Biochemist: The target is a DUF1311 domain-containing protein from Brevundimonas, possibly just one domain of it.

Target sequence: MIAAFVMATLVQGAQTLPTPTFTAAQVQQAIACADGPDPGECASEHTKRSVLHCMTELPAGADEAAFSQCAGAITDRCVRGWASTTPEMNKRGILVCAAQTRAALRFGVDDWFARADRRMDASIMRQYRAQLATVDGRLRDQTAEITGPDMEVRRAGTQTGIWESFARFLWRSERDGR

Starting minibinder, 75 residues: MKEIKQTEELIEKLEVLKKMAKEIIEQLKKDQKAGGDLMKALFDMFKTLAMVKYGIYMSKELLKKLEKLEKKKKK

Co-folded model of the target and the binder:
């Protein structure tokens, strides 16, 4: 009932009303928030819950492909909900959705560390925190190489992939340790 | 040790996938010039490439740690 009402409203909005848009400033604000010091404030509750589901609630037999399908669907669902007929608005929607996903992944990583801190000794936690510290270097190095046409979309893909890969690494490490 | 060999084999496979992903990205750039709007595809390909490159990096770091442990164990 609610899903059908939402779908009917979206279809009608796309056909009879102007497609909702993001200004360039709104896109920059979303990116800056997602990459800032408090990512949990920058992602919707739904997006954060979706990441936590992938990290904590997959079936016991799930492999890395299952994790990647779970996490990959988060951006895909956001993008589908924000489709536009113009290339510029589609690009802006992708950037906002990627920022939301990135913020939620960072929140999920923080949650993983909070839970691990209660179970693991300090020497093991130091190793995981050293690996977390490499993420910022990888983000800088790989995005710095990306210049030219549509670089903001290519950079967003890179940033999202790095965070998803780190989250997958933490998820897999915890499952192997059981 | 078996884990070192398995990690080396994984790195080798990821290097092949990295090359293939770069070739696909170049083809998508050509297709975009030919009039397609492929922004989502471009995002997805760069995400995939980043995941492969990060996997290689993490596997190489693991290999270094495994090799150090093997040397210390022999002391």
């Amino acid at each position: 009932m609610i899903a059908a009402f939402v779908m009917a409203t979206l279809v009608q909005g796309a056909q009879t009303l102007p497609t909702p848009t993001f200004t360039a400033a709104q896109v920059q604000q979303a990116i800056a928030c997602a990459d800032g010091p408090d990512p949990g404030e920058c992602a919707s509750e739904h997006t954060k819950r979706s990441v936590l589901h992938c990290m904590t609630e997959l079936p016991a037999g799930a492999d890395e492909a299952a994790f990647s399908q779970c996490a990959g669907a988060i951006t895909d669902r956001c993008v589908r909900g924000w489709a536009s007929t113009t290339p510029e608005m589609n690009k802006r929607g992708i950037l906002v959705c990627a920022a939301q996903t990135r913020a939620a992944l960072r929140f999920g990583v923080d949650d993983w560390f909070a839970r691990a801190d209660r179970r693991m000794d300090a020497s093991i936690m130091r190793q995981y925190r050293a690996q977390l510290a490499t993420v910022d270097g990888r983000l800088r190095d790989q995005t710095a190489e990306i210049t030219g046409p549509d670089m903001e979309v290519r950079r967003a893909g890179t940033q999202t992939g790095i965070w998803e890969s780190f989250a997958r690494f933490l998820w897999r490490s915890e499952r192997d340790g059981r | 040790m078996k884990e070192i060999k398995q990690t080396e084999e994984l790195i080798e496979k990821l290097e092949v996938l990295k090359k293939m992903a770069k070739e696909i990205i170049e083809q998508l750039k050509k297709d975009q010039k030919a009039g397609g709007d492929l922004m989502k595809a471009l995002f997805d390909m760069f995400k995939t490439l980043a995941m492969v490159k990060y996997g290689i990096y993490m596997s190489k770091e693991l290999l270094k740690k495994l090799e150090k442990l093997e040397k210390k164990k022999k002391k």

Where is the site?

Structural biologist: It is a mostly helical surface, met by the binder's second helix. Target I94, A98, G157 and G161 offer nonpolar surface, bordered by charged residues such as D76, R138, R154 and E164. All structures and binding outcomes here are computed predictions, not measurements.

Biochemist: Call the best design so far the parent. What do L42->F, F46->E, K53->R and Y54->R do together?

Structural biologist: They are predicted to impair binding severely, leaving no reliable pose. In the parent, L42 only grazes the target, F46 lies against target I146, R154 and G157, K53 pairs with E145, and Y54 rests on R138, S165 and F166. Trading those rings for charges probably sacrifices packing, though no substitution is isolated.

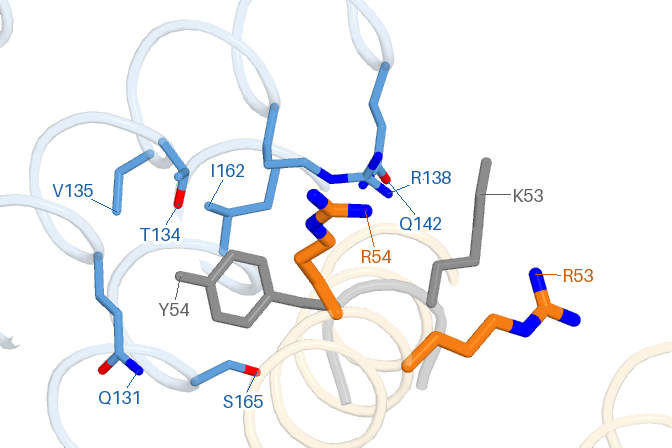
Binder Y54->R and K53->R, overlaid on the parent's pose near target R138, Q142 and S165, with old side chains gray, new ones orange and target residues blue. Here and below, any dashes link polar atoms that lie close in one sampled model; only those that persist from model to model count as bonds in the text.

Biochemist: What about F43->M with F46->V?

Structural biologist: The modelled interaction gets much weaker, and placement becomes uncertain. The parent's F43 nestles among target T75, I94, A98, A156, G157 and T160. Both replacements remain hydrophobic, so the trouble may be the loss of broad, flat rings.

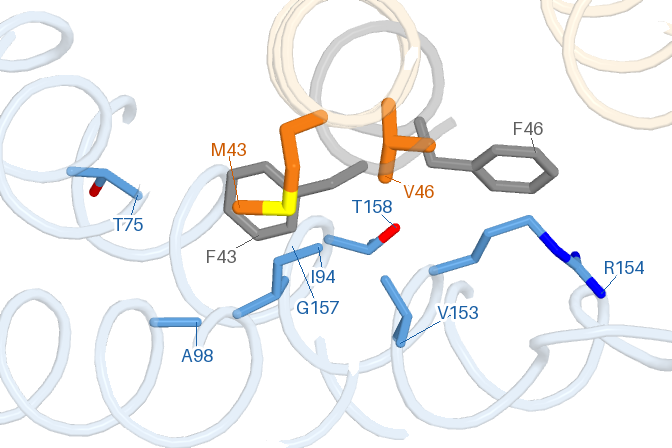
Binder F43->M and F46->V near target I94, A98 and R154.

Biochemist: And L42->F, F43->L, F46->M and K47->L?

Structural biologist: This variant is predicted to be highly deleterious and has no dependable pose. The same rings go, along with K47's salt bridge to target E164, which leucine cannot form. A new ring at peripheral position 42 does not compensate.

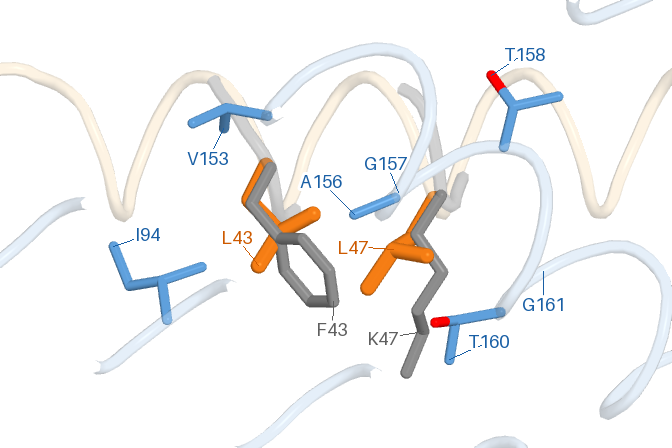
Binder F43->L and K47->L, overlaid on the parent's pose near target I94, G157 and T160.

Biochemist: How do K47->F, A50->S, K53->R and Y57->E fare?

Structural biologist: They are predicted to be very harmful, with no convincing docking. Beyond losing K47's charge, the binder gains a hydroxyl where A50 fits against target T158 and G161, and loses the Y57 ring from target R138. Any of these could contribute.

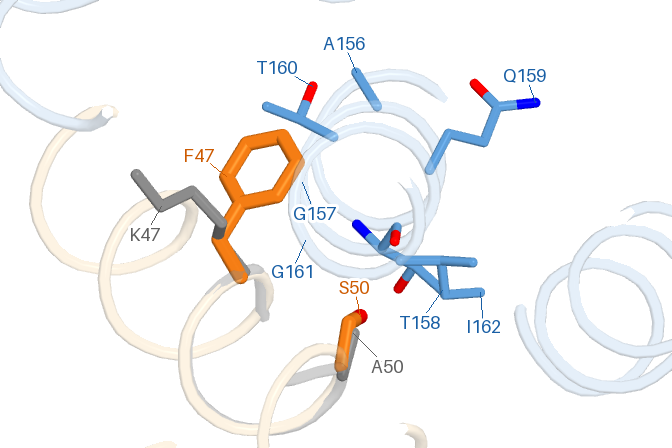
Binder K47->F and A50->S, overlaid on the parent's pose near target T158, T160 and G161.

Biochemist: What happens with G55->D?

Structural biologist: It is predicted to improve binding. The glycine, in the second helix, has no lasting target contact, whereas aspartate forms a salt bridge with target R168. That charge pairing is the likely reason, and this variant becomes the parent.

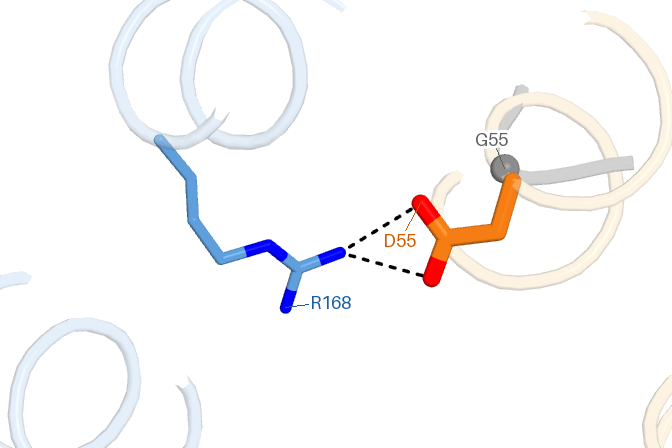
Binder G55->D beside target R168.

Biochemist: And Q32->E with E61->Q?

Structural biologist: The pair is predicted to be beneficial and is carried forward. In the binder's loop, Q32 hydrogen-bonds to target D150; glutamate instead pairs with R154, despite lying near D150's like charge. Binder M39 also gains contact with target V153. Neither residue at 61, in the second helix, touches the target consistently, but the credit cannot be divided.

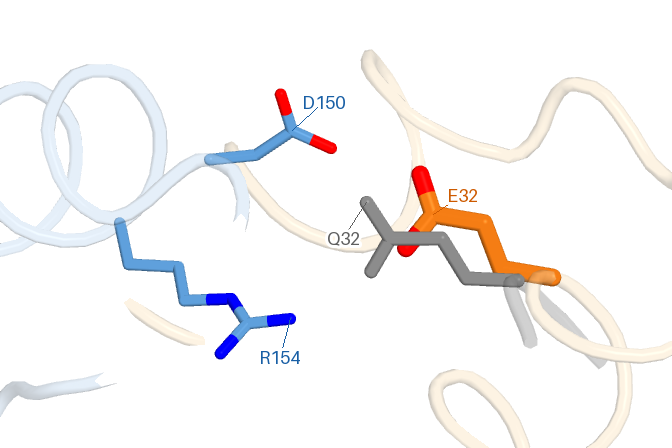
Binder Q32->E beside target D150 and R154.

Biochemist: What of M20->E, K40->Y, F46->W and Y57->F?

Structural biologist: The modelled interaction gets stronger, making this the new parent. Y40 gives up lysine's salt bridge with target D76 but lays its ring against D76, V79 and I94. W46 concentrates on target R154, F57 adds T134 to its R138 contact, and Y54 gains I162. Binder D44 no longer crowds the like-charged target D76. Position 20, in the first helix, stays off the interface. Better ring packing is plausible, but the substitutions are judged only together.

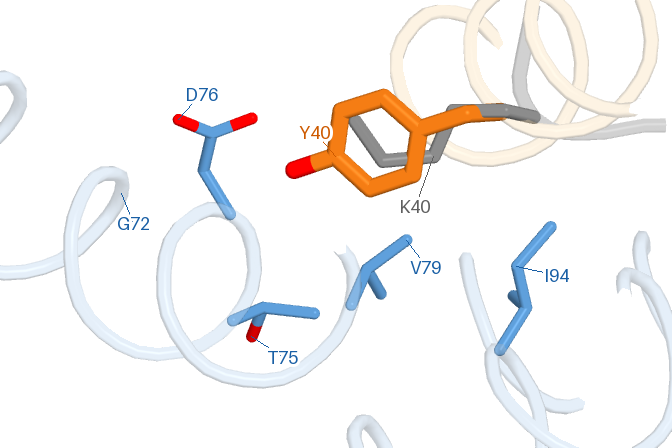
Binder K40->Y near target D76, V79 and I94.

Biochemist: How about A50->T with K53->L?

Structural biologist: Binding is predicted to be badly impaired, and no trustworthy pose emerges. In this parent, A50 touches target T158 and its backbone hydrogen-bonds to Q142, against which K53 also rests. Branched threonine may be too bulky there, or leucine may suit that polar neighbour poorly.

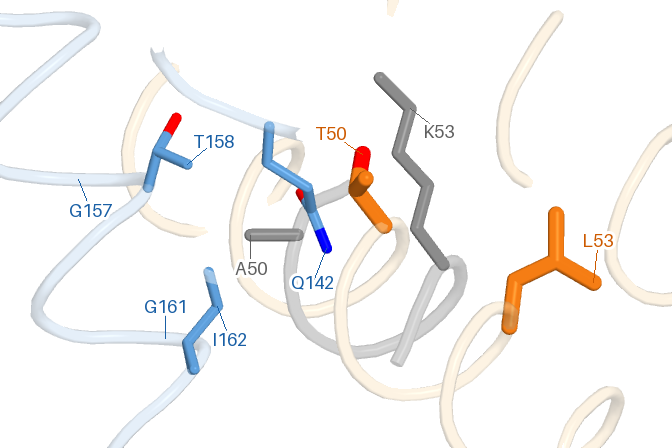
Binder A50->T and K53->L, overlaid on the parent's pose near target Q142 and T158.

Biochemist: And A50->G alone?

Structural biologist: That is predicted to be neutral, so the parent stays. Glycine loses the hydrogen bond and only brushes target Q142, T158, G161 and I162. Meanwhile binder Y54 gains hydrogen bonds to target Q131 and T134, and F43 reaches V153, perhaps offsetting the loss.

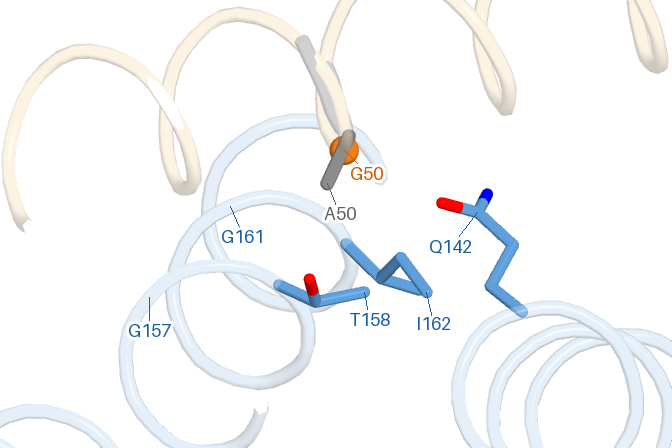
Binder A50->G near target Q142, T158 and G161.

Biochemist: What do K29->E and M39->L do?

Structural biologist: The modelled interaction is about as strong as before, and neither is kept. E29, in the first helix, makes a salt bridge with target R154 where lysine had no stable contact. L39 keeps target K91 but exchanges I94 and V153 for D150, while W46 picks up I146. An added salt bridge need not bring a net gain.

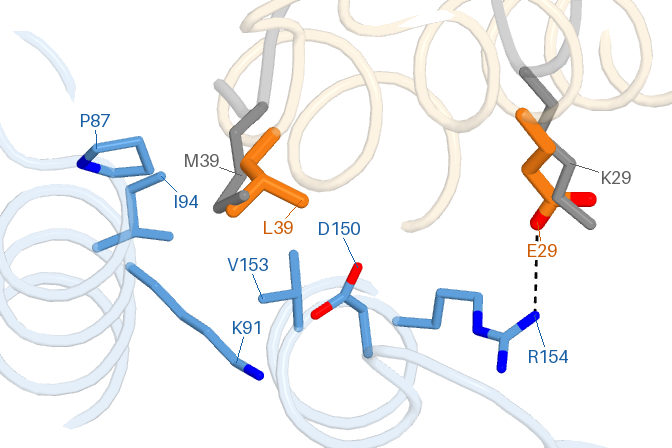
Binder M39->L and K29->E near target K91, D150 and R154.

Biochemist: And K29->E combined with A50->G?

Structural biologist: This too is predicted to be neutral, leaving the parent in place. E29 again pairs with target R154, and G50 again sits loosely. Binder M39, F43 and W46 add contacts with target D150, V153 and I146, respectively. Since A50->G alone changes little, the bridge seems to add little, perhaps because water competes for exposed charges.

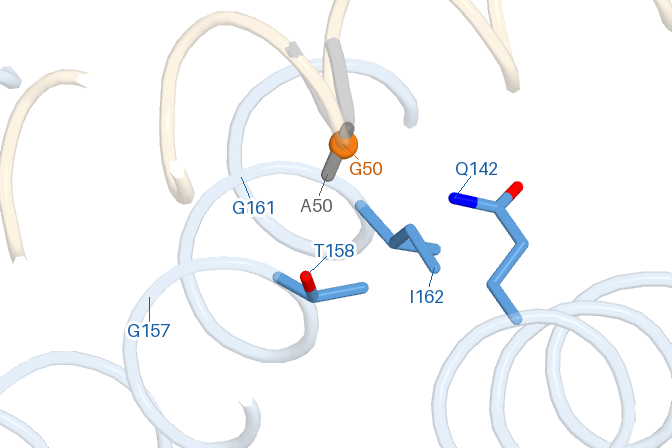
Binder A50->G near target Q142, G161 and I162.

Biochemist: What about K75->Q?

Structural biologist: It is predicted to be harmless but no help, and is not retained. Neither side chain at the binder's C-terminus engages the target. A hydrogen bond appears between the binder's G36 backbone and target N90, with no evident link to the substitution.

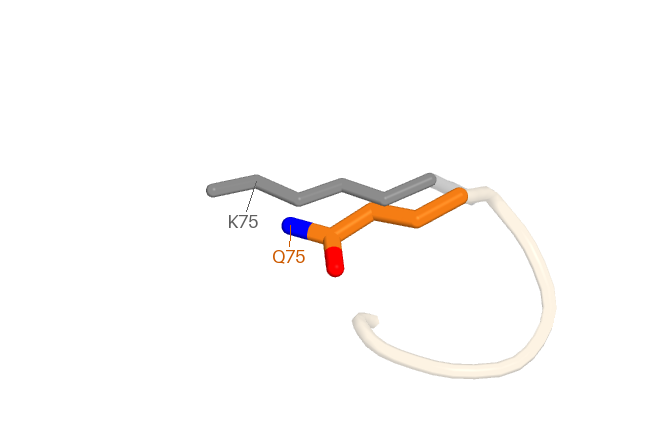
Binder K75->Q, with no target residue close enough to draw.

Biochemist: How do F43->G, K47->Y, A50->F and F57->L turn out?

Structural biologist: The modelled interaction weakens sharply, and the binder finds no reliable position. Glycine would vacate F43's pocket, tyrosine cannot form a salt bridge with target E164, and leucine offers R138 no ring. Phenylalanine probably also overfills the space beside target T158.

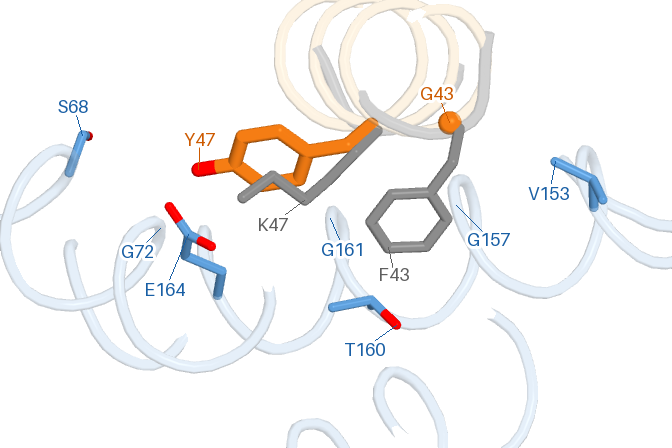
Binder F43->G and K47->Y, overlaid on the parent's pose near target G157, T160 and E164.

Biochemist: And F43->Q, W46->L, D55->T and F57->Q?

Structural biologist: They are predicted to be strongly deleterious, with the pose unresolved. The rings against target I94, R154 and R138 all disappear, as does the charge pairing with R168. Polar glutamine also seems ill suited to F43's largely nonpolar pocket.

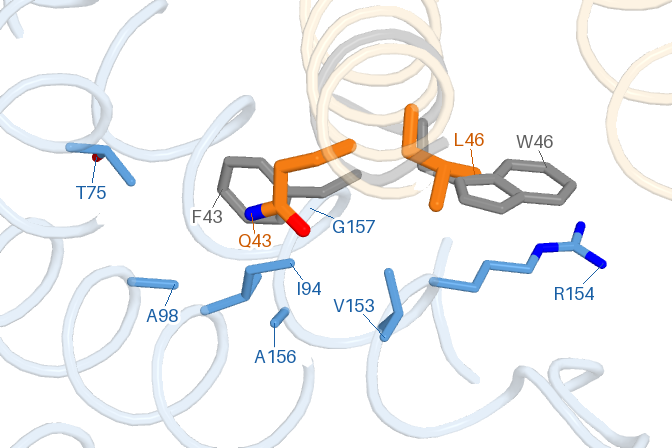
Binder F43->Q and W46->L, overlaid on the parent's pose near target I94, A98 and R154.

Biochemist: What happens with F43->V and M51->T?

Structural biologist: The pair is predicted to impair binding greatly. V43 touches target I94 and V153 but loses T75, A98, A156, G157 and T160. T51 keeps target G161 while losing methionine's reach to E164 and S165. Farther along, A50 loses its bond to target Q142 and F57 leaves R138, suggesting that the shorter side chains unsettle the whole helix.

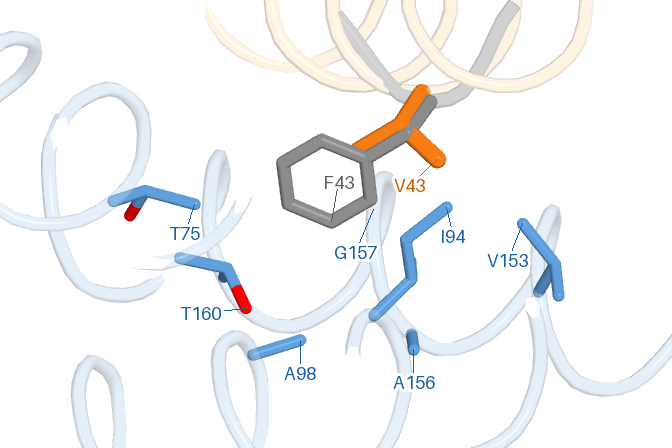
Binder F43->V near target T75, I94, A98 and V153.

Biochemist: And F57->Y with Q61->E?

Structural biologist: These reversions to the starting residues are predicted to be harmful. Y57 keeps target R138 but loses T134, and E61 lacks the hydrogen bond that Q61 makes to Q131 in the current parent. Binder Y40 and Y54 also slip off target I94 and I162. This end of the helix appears to prefer the parent's pair, though either residue could be responsible.

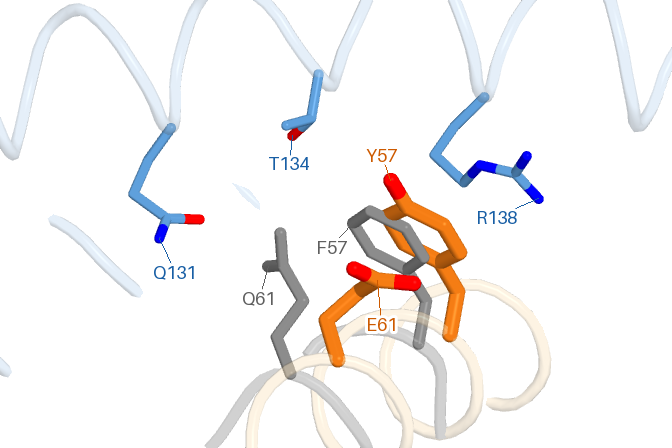
Binder F57->Y and Q61->E near target Q131, T134 and R138.

Biochemist: What of F43->I, K47->T, Y54->M and F57->V?

Structural biologist: The modelled interaction becomes far weaker, without a credible pose. Y54's ring, spanning target R138, I162, S165 and F166, goes along with those at 43 and 57, and threonine cannot reproduce the salt bridge to E164. Smaller side chains probably leave gaps throughout the interface.

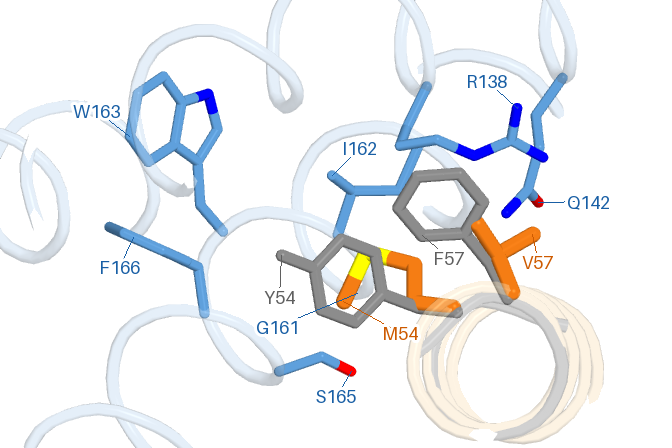
Binder Y54->M and F57->V, overlaid on the parent's pose near target R138, I162 and F166.

Biochemist: And M39->L by itself?

Structural biologist: It is predicted to be neutral and is not adopted. Leucine covers target K91, I94 and V153 just as methionine does, and F43 gains V153. Either hydrophobic side chain seems adequate.

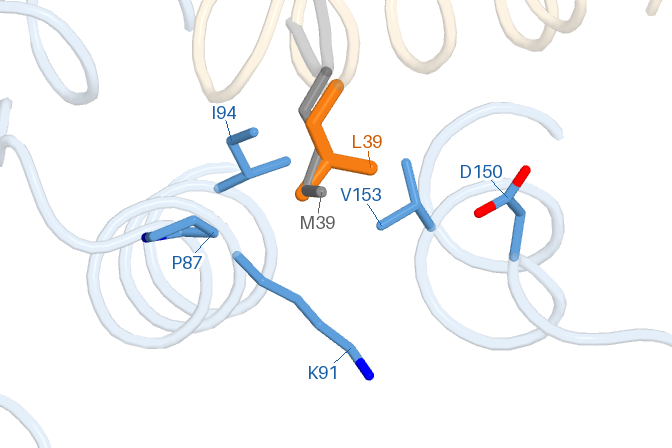
Binder M39->L near target K91, I94 and V153.

Biochemist: Which design is best overall?

Structural biologist: The one carrying M20->E, Q32->E, K40->Y, F46->W, G55->D, Y57->F and E61->Q. It is predicted to bind far better than the starting design, with a confidently modelled interface.

Final sequence: MKEIKQTEELIEKLEVLKKEAKEIIEQLKKDEKAGGDLMYALFDMWKTLAMVKYDIFMSKQLLKKLEKLEKKKKK

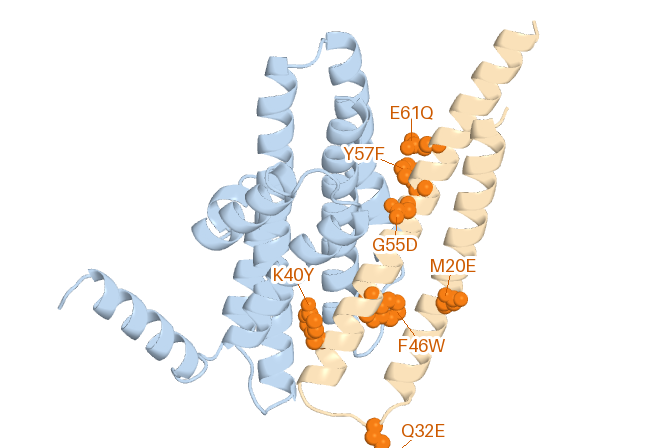
The final complex, with the target pale blue, the binder pale orange and side chains that differ from the start as orange spheres.

Biochemist: So what does this target want from a binder?

Structural biologist: The predictions favor a helix with an aromatic face: F43 in the pocket by target I94 and A98, W46 against R154, Y54 by I162 and F166, and F57 over T134 and R138. Y40 extends that face, and M51 supplies a long nonpolar side chain. Position 50 appears to need something small, alanine or glycine, while 39 accepts methionine or leucine.

Among polar contacts, they favor D55 opposite target R168, the only gain traced to a single substitution, along with K47 opposite E164 and Q61 beside Q131. An acid at 29 or a change at 75 offers no apparent benefit.

They argue against shrinking the rings or replacing them with charges, enlarging position 50, and removing K47's charge. Those warnings come from combined substitutions, so they apply more firmly to the pattern than to any one position.